# A minibinder against ATP synthase subunit delta

How does a binder cover a greasy patch that has charges all around it? That is the problem posed by this site on ATP synthase subunit delta from a Rhodobiaceae bacterium. Its helices present leucines and aromatic rings, bordered by glutamates, lysine and arginines. A partner has to bury the former without stranding the latter away from water.

Here is the target: MKSNDQSIPEAANRYAKALFQLAEEENSMNSVSKDLDGFLKAVESSEDLSRLVNSPMYSEKEQSDAINAILKKMKVNELISKFIGLLIQNRRINSINYIVAAFHRLLAIHSGEVIASIVSAEDLNKSQIDKLTKNLKEMIGKNIKLDLETDPKLLGGLIVKVGSQMIDNSLETKLNNIKIAMKGVS

And here is our starting binder, 89 residues long: SEDDKKVTRMDIQEAALELMVAIADGESREKIIKLFKKLAKLLKRFQKQIEDDDDDDDDDEEKKYRNWRFLRRMIKMFRRLLEDYLDQQ

In silico complex, binder last:
Amino acid sequence: MKSNDQSIPEAANRYAKALFQLAEEENSMNSVSKDLDGFLKAVESSEDLSRLVNSPMYSEKEQSDAINAILKKMKVNELISKFIGLLIQNRRINSINYIVAAFHRLLAIHSGEVIASIVSAEDLNKSQIDKLTKNLKEMIGKNIKLDLETDPKLLGGLIVKVGSQMIDNSLETKLNNIKIAMKGVS
Amino acid sequence: SEDDKKVTRMDIQEAALELMVAIADGESREKIIKLFKKLAKLLKRFQKQIEDDDDDDDDDEEKKYRNWRFLRRMIKMFRRLLEDYLDQQ
């Protein structure tokens, strides 16, 4: 039996990567992402669709006929129709949630998103969060996703850590200047 | 007949998708070689279609450029997949 002892998330990563590479060639990654989200939402919001996707009682043809009708009504990108058909053929359609999650991860990496871990003495308000995000985006040149934590044991200011994916000489200097300025505000 | 039907960009993308997931699933060498051959045949037929459209027809030059660019990128992808697969053997 061919390798089925890999975890479902690992196989889903490979399927998502294949889809992502082809979507990238057509510059349709965002359109494909939207269609995947819409399909997953439809499956999660309908008991009949969820059963169709997960039940072994349906033949490949029954799954294909029903799901293709739904995809046509949704007017999805044709690449998505072919991809979902392949999932049905390969008995992978029940992994759609993992595949969508993996596709989003690939899209985030492609867009160059950087996770910035922020630890503050007090909860940051929306204005402070928006300003911090904007300043970090300007400094790093990439979209920033904040991972916020409040630690009352801090004497004041902020601790900012940017993932290793983003370190270069000019970036490190700008981050050090922010850390020095933040500590001095208290 | 199927050999008389024009090859579309989606036909090529579908064949490439099938190949990539078969490699990812660890399918047999025989099946994967068949899928490489299928994709190669589609690429060759698509190239001939682009070349035949050069025969003094008033075709949309922008469409022709997009098809040529697509073909070049898919051939590059094909070559990379083949090299990676052979290196693992």
């Amino acid at each position: 039996m061919k390798s089925n002892d890999q975890s479902i998330p690992e196989a889903a990563n490979r399927y998502a990567k294949a889809l992502f590479q082809l979507a990238e060639e057509e510059n349709s990654m965002n359109s494909v992402s939207k269609d995947l989200d819409g399909f997953l939402k439809a499956v999660e919001s309908s008991e009949d669709l969820s059963r169709l996707v997960n039940s072994p009682m349906y033949s490949e043809k029954e799954q294909s006929d029903a799901i293709n009708a739904i995809l046509k009504k949704m007017k999805v990108n044709e690449l998505i129709s072919k991809f979902i058909g392949l999932l049905i053929q390969n008995r992978r359609i029940n992994s759609i949630n993992y595949i969508v999650a993996a596709f989003h991860r690939l899209l985030a990496i492609h867009s160059g998103e950087v996770i910035a871990s922020i630890v503050s003495a007090e909860d940051l308000n929306k204005s402070q969060i928006d300003k911090l995000t904007k300043n970090l985006k300007e400094m790093i040149g990439k979209n920033i996703k904040l991972d916020l934590e409040t630690d009352p044991k801090l004497l004041g200011g902020l601790i900012v850590k940017v993932g290793s994916q983003m370190i270069d000489n000019s970036l490190e200097t700008k981050l050090n200047n922010i850390k020095i300025a933040m500590k001095g505000v208290s | 007949s199927e050999d008389d039907k024009k090859v579309t960009r989606m036909d090529i993308q579908e064949a490439a998708l099938e190949l990539m997931v078969a490699i990812a699933d660890g399918e047999s060498r025989e099946k994967i070689i068949k899928l490489f051959k299928k994709l190669a045949k589609l690429l060759k037929r698509f190239q001939k279609q682009i070349e035949d459209d050069d025969d003094d027809d008033d075709d949309d030059e922008e469409k022709k450029y997009r098809n040529w660019r697509f073909l070049r990128r898919m051939i590059k992808m094909f070559r990379r997949l083949l090299e990676d697969y052979l290196d693992q053997q």

Every structure and binding effect we will discuss is computed, and none has been measured.

The binder's first helix lays M10, L17, M20 and V21 across the patch, which includes target A18, L22, L79, F83 and L86. Its third helix meets the edge around target E25 and E26. We compare each mutant with the parent, meaning the best design so far.

## M10Q

Taken on its own, M10Q appears to strongly disfavor binding in the prediction. Methionine in the first helix packs against target E78, L79 and K82, whereas glutamine only grazes E78. Binder Q13 gains a hydrogen bond to target E26, but binder R9 loses its salt bridge there. A polar amide is probably a poor cover for leucine and the carbon stems of charged side chains. We keep M10.

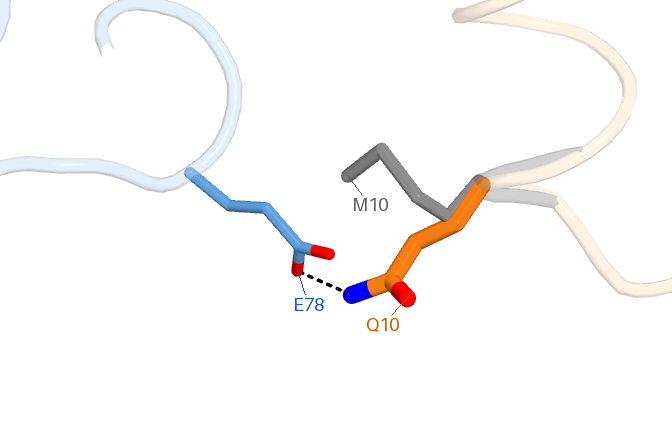
M10Q beside target E78, with the parent overlaid on the new pose; in the close-ups, old side chains are gray, new ones orange and target residues blue. Dashes in these pictures mark polar contacts in a single prediction; the text follows the consensus of the predictions, so the two can differ.

## E14D

Under E14D, predicted affinity moves sharply downward. Aspartate, one carbon shorter, keeps both the packing and the salt bridge with target K82. The losses lie elsewhere: binder R9, M10 and M74 let go of target E26, L79 and L22, respectively. Perhaps the shorter reach shifts the binder, or aspartate weakens the first helix. The parent stands.

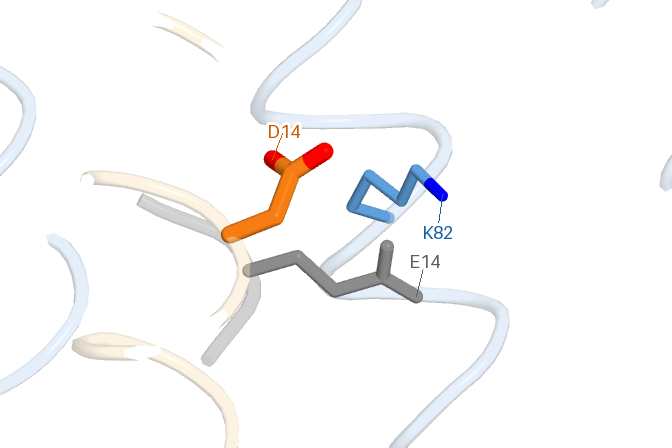
E14D with target K82.

## M10Q and L17M

Once M10Q and L17M are in the sequence, expected affinity is much lower. At the center of the patch, M17 keeps target L22, F83 and L86 and trades A18 for L79. Q10 packs only on target E78, and binder R9 again loses its salt bridge. Since M10Q alone is already costly, we can say only that L17M does not rescue it. Neither is kept.

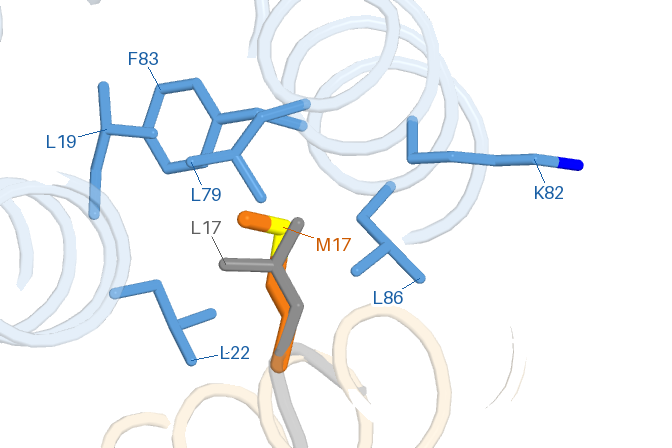
L17M among target L19, L22, L79, K82, F83 and L86, with the parent overlaid on the new pose.

## G26E and S28Y

Taken together, G26E and S28Y appear to be binding-neutral in the model. Both sit in the loop after the binder's first helix, and neither holds a steady target contact before or after. The added charge and ring presumably face water, and the parent stays.

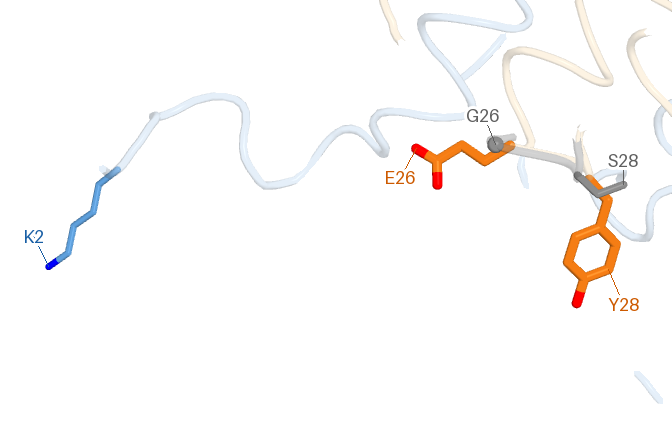
G26E and S28Y, with target K2.

## L17I and V21Q

Under L17I and V21Q, predicted affinity falls steeply. The mutant has no reliable bound arrangement, so we can read only the old contacts: L17 on target A18, L22, F83 and L86, and V21 on Y15 and L86. Isoleucine branches closer to the backbone, and glutamine brings polarity to a greasy surface. Either could be responsible, and both are discarded.

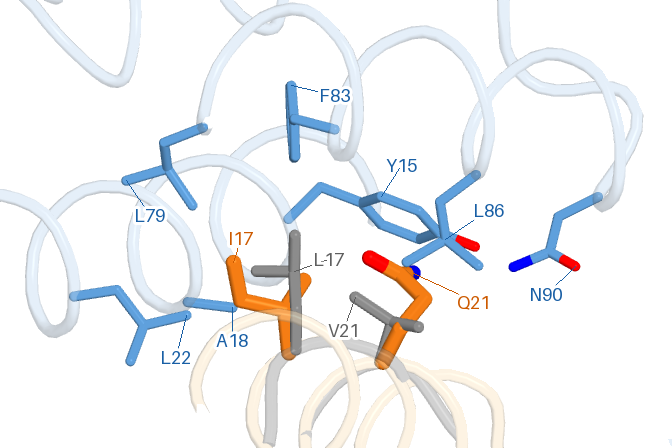
L17I and V21Q, placed on the parent's pose, with target Y15, A18, L22, L79, F83, L86 and N90.

## L17W

With L17W in the sequence, modelled affinity is far lower. Again the binder cannot be placed with confidence. Tryptophan is hydrophobic, but its rigid double ring is probably too large for the space leucine fills between target L22, F83 and L86. Leucine remains.

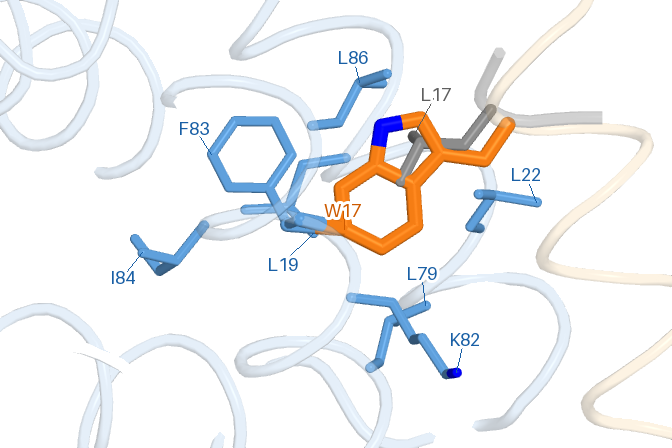
L17W among target L19, L22, L79, K82, F83, I84 and L86.

## D25V and F70Y

As a pair, D25V and F70Y are predicted to strongly disfavor binding. No dependable pose emerges. In the parent, D25 ends the first helix with a hydrogen bond to target Y15 and a salt bridge to R92, and valine can make neither. Tyrosine adds a hydroxyl to the third-helix ring that rests on target E26. We cannot divide the blame, and we keep neither.

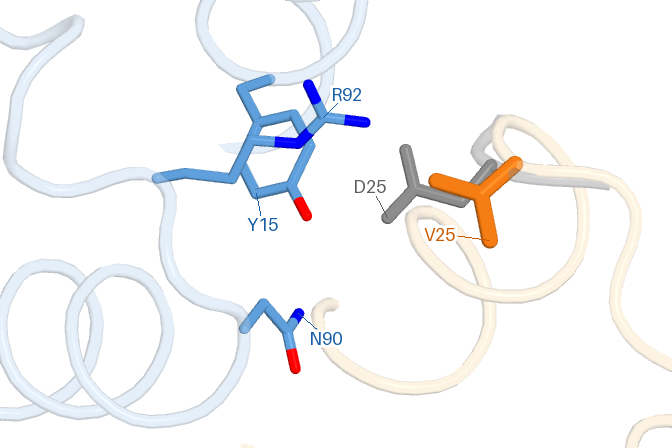
D25V, placed on the parent's pose, with target Y15, N90 and R92.

## D25G and E27D

Under D25G and E27D, computed affinity moves downward. Glycine gives up the bonds to target Y15 and R92, while D27 in the binder's loop merely brushes target N90. Farther away, binder E14 loses its salt bridge to target K82 and sits near the like-charged E78. The missing carboxylate at 25 is a plausible cause, though it is not isolated here. The parent is unchanged.

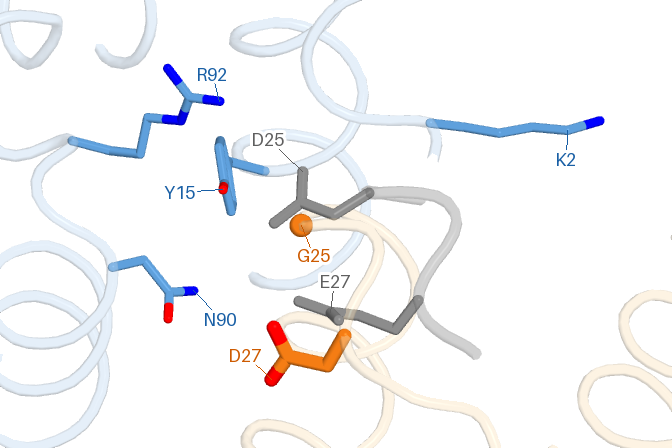
D25G and E27D, with target K2, Y15, N90 and R92.

## E18Y and F70Q

Once E18Y and F70Q are present, expected affinity is much lower. In the first helix, tyrosine packs on target L86, which glutamate hardly reaches. Glutamine at 70, however, loses the ring's contact with target E26, and binder M74 leaves target L22. Any benefit from the tyrosine seems to be outweighed, and both replacements are dropped.

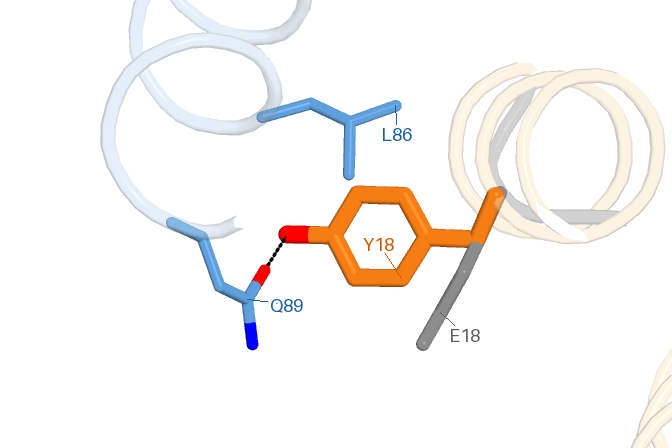
E18Y with target L86 and Q89.

## V21A and I32V

Together, V21A and I32V appear to leave predicted binding about where it is. Alanine still packs on target Y15 and L86, so a small nonpolar group seems sufficient there. Position 32, in the second helix, has no lasting target contact either way. Without a gain, we stay with the parent.

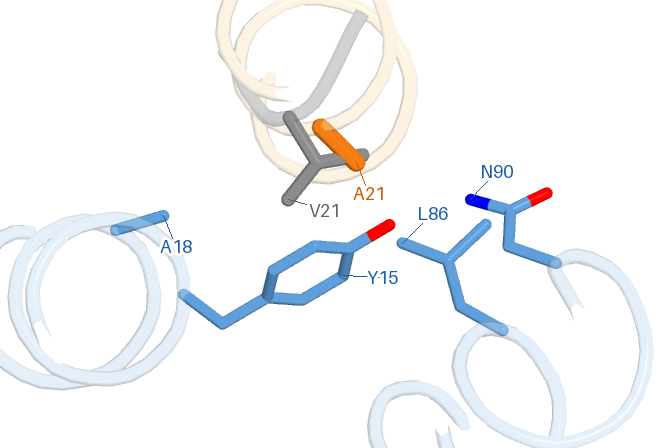
V21A with target Y15, A18, L86 and N90.

## Q13Y and D25N

Under Q13Y and D25N, modelled affinity drops a long way. Tyrosine extends this first-helix position from target L22 to target E25 and E26, with a hydrogen bond to the E26 backbone. Asparagine keeps the hydrogen bond to target Y15 but loses the packing there and the R92 salt bridge. The lost charge may matter most, although the tyrosine could also be at fault. Neither goes forward.

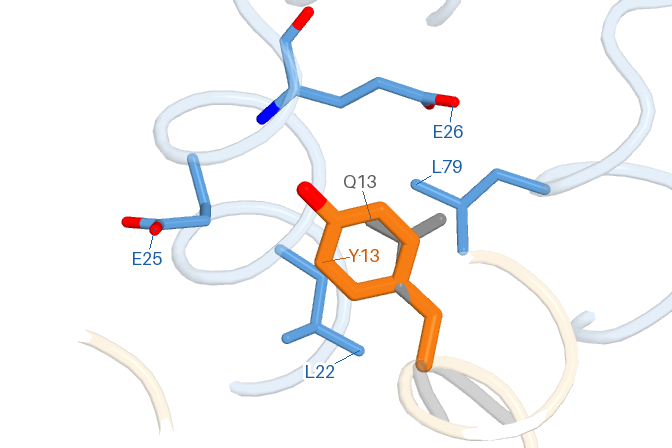
Q13Y with target L22, E25, E26 and L79.

## F70N and R80K

With F70N and R80K in place, predicted affinity is far lower. Asparagine loses touch with target E26, and along the same helix, binder R73 loses its packing on target E25 while M74 and M77 leave target L22. Position 80 has no steady contact with either side chain. That points tentatively to the ring at 70 as a support for the third helix. We retain the parent.

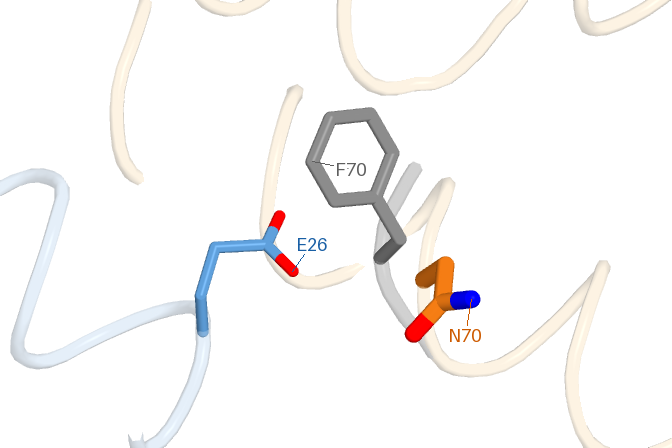
F70N with target E26.

## D25E

Taken on its own, D25E appears to favor binding in the prediction. Glutamate preserves the hydrogen bond and packing with target Y15 and the salt bridge to R92, and adds packing on N90. Binder E18 also settles against target L86, although M74 leaves L22. The extra carbon probably gives the same charge a more comfortable reach. This mutant becomes the parent.

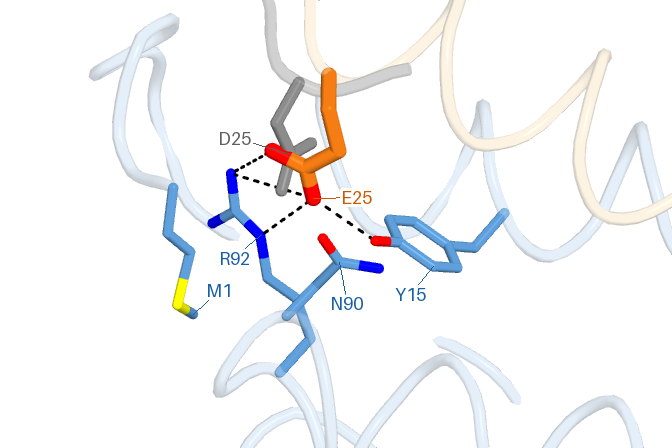
D25E with target M1, Y15, N90 and R92.

## M77R

Under M77R, computed affinity hardly moves. Methionine in the third helix packs on target Q21, L22 and E25. Arginine gives up L22, but hydrogen-bonds to target Q21 and forms a salt bridge with target E25. At this edge, the polar gains seem roughly to offset the lost packing. We keep methionine.

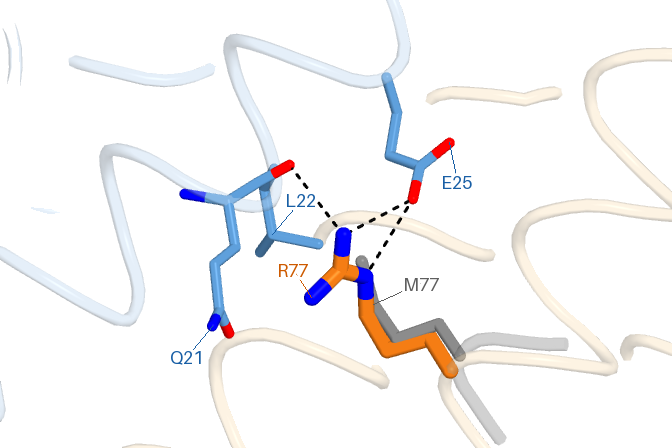
M77R with target Q21, L22 and E25.

## E25L and F70H

Once the binder carries E25L and F70H, expected affinity is much lower. The complex has no trustworthy pose. Leucine cannot reproduce the carboxylate's bonds to target Y15 and R92, and histidine offers a smaller, more polar ring to target E26. Their effects cannot be separated, and both are set aside.

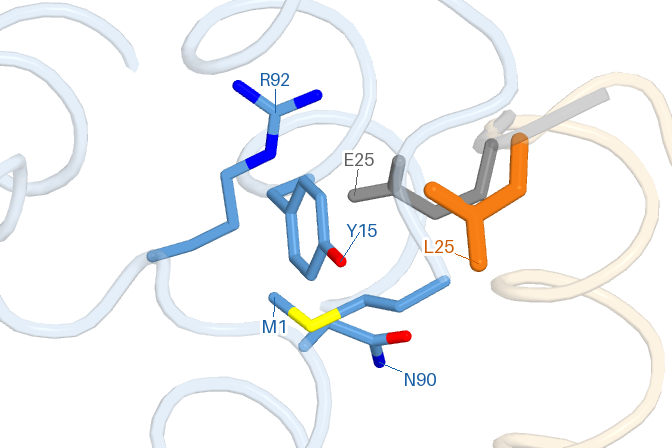
Binder E25L, placed on the parent's pose, with target M1, Y15, N90 and R92.

## E14L and Y65W

Taken together, E14L and Y65W are predicted to favor binding. Leucine surrenders the salt bridge to target K82 but packs on E78, L79 and K82, while binder L17 trades target A18 for L79. Position 65, in the third helix, makes no steady target contact before or after. Leucine is therefore the likelier contributor, though it is never tested alone. Recall that aspartate keeps this salt bridge and fares badly: nonpolar coverage may matter more here than charge. Both replacements enter the parent.

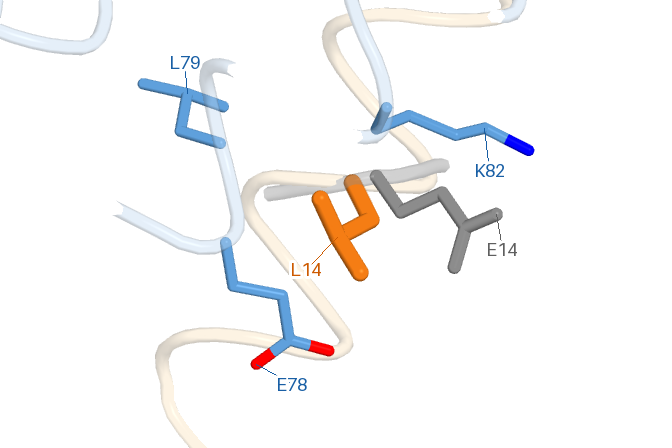
E14L with target E78, L79 and K82.

## R9Y

Under R9Y, predicted affinity moves sharply downward. Arginine, early in the first helix, pairs with target E26, while tyrosine finds no steady partner. Binder L14 also loses target E78 and L79, and Q13 loses a hydrogen bond to the target's L22 backbone. The salt bridge may hold this end of the helix in place. We keep R9.

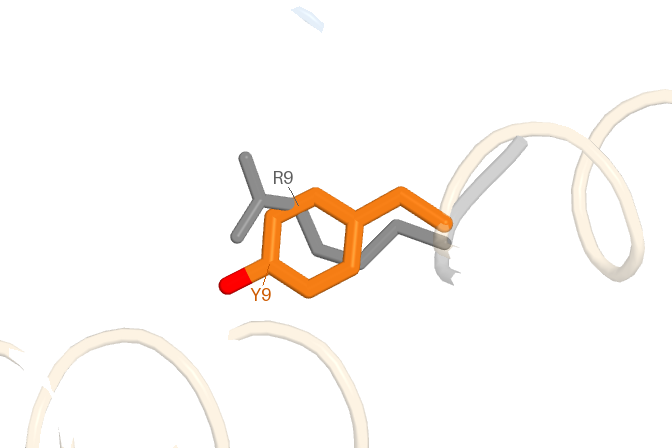
R9Y, with the parent overlaid on the new pose and no target residue close enough to draw.

## What this target asks of a binder

The best design carries E14L, D25E and Y65W. It is predicted to bind better than the start, with a confidently modelled interface.

Its sequence is: SEDDKKVTRMDIQLAALELMVAIAEGESREKIIKLFKKLAKLLKRFQKQIEDDDDDDDDDEEKKWRNWRFLRRMIKMFRRLLEDYLDQQ

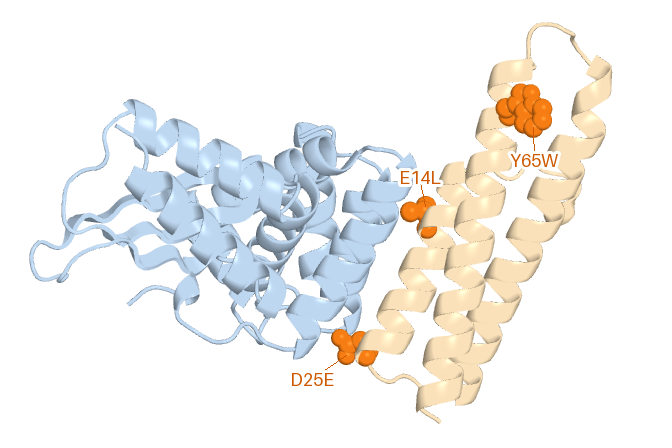
The final complex, with the target pale blue, the binder pale orange and the side chains that differ from the start as orange spheres.

The predictions favor a first helix with a nonpolar middle and a charge near each end. Binder M10, L14, L17, M20 and V21 cover the patch and the carbon stems around it. Leucine suits the center at 17 and apparently 14, while alanine seems enough at 21. At one end, binder R9 pairs with target E26. At the other, position 25 favors a carboxylate, glutamate over aspartate, for target Y15 and R92.

On the third helix, binder R73 pairs with target E25, and 77 accepts methionine or arginine. Phenylalanine is the safest choice at 70, though every alternative comes with a second replacement.

The predictions argue against glutamine at 10, aspartate at 14, tryptophan at 17 and tyrosine at 9, and, less directly, against any uncharged residue at 25. An added contact is no guarantee of a gain, so each replacement is best judged by what happens across the whole interface.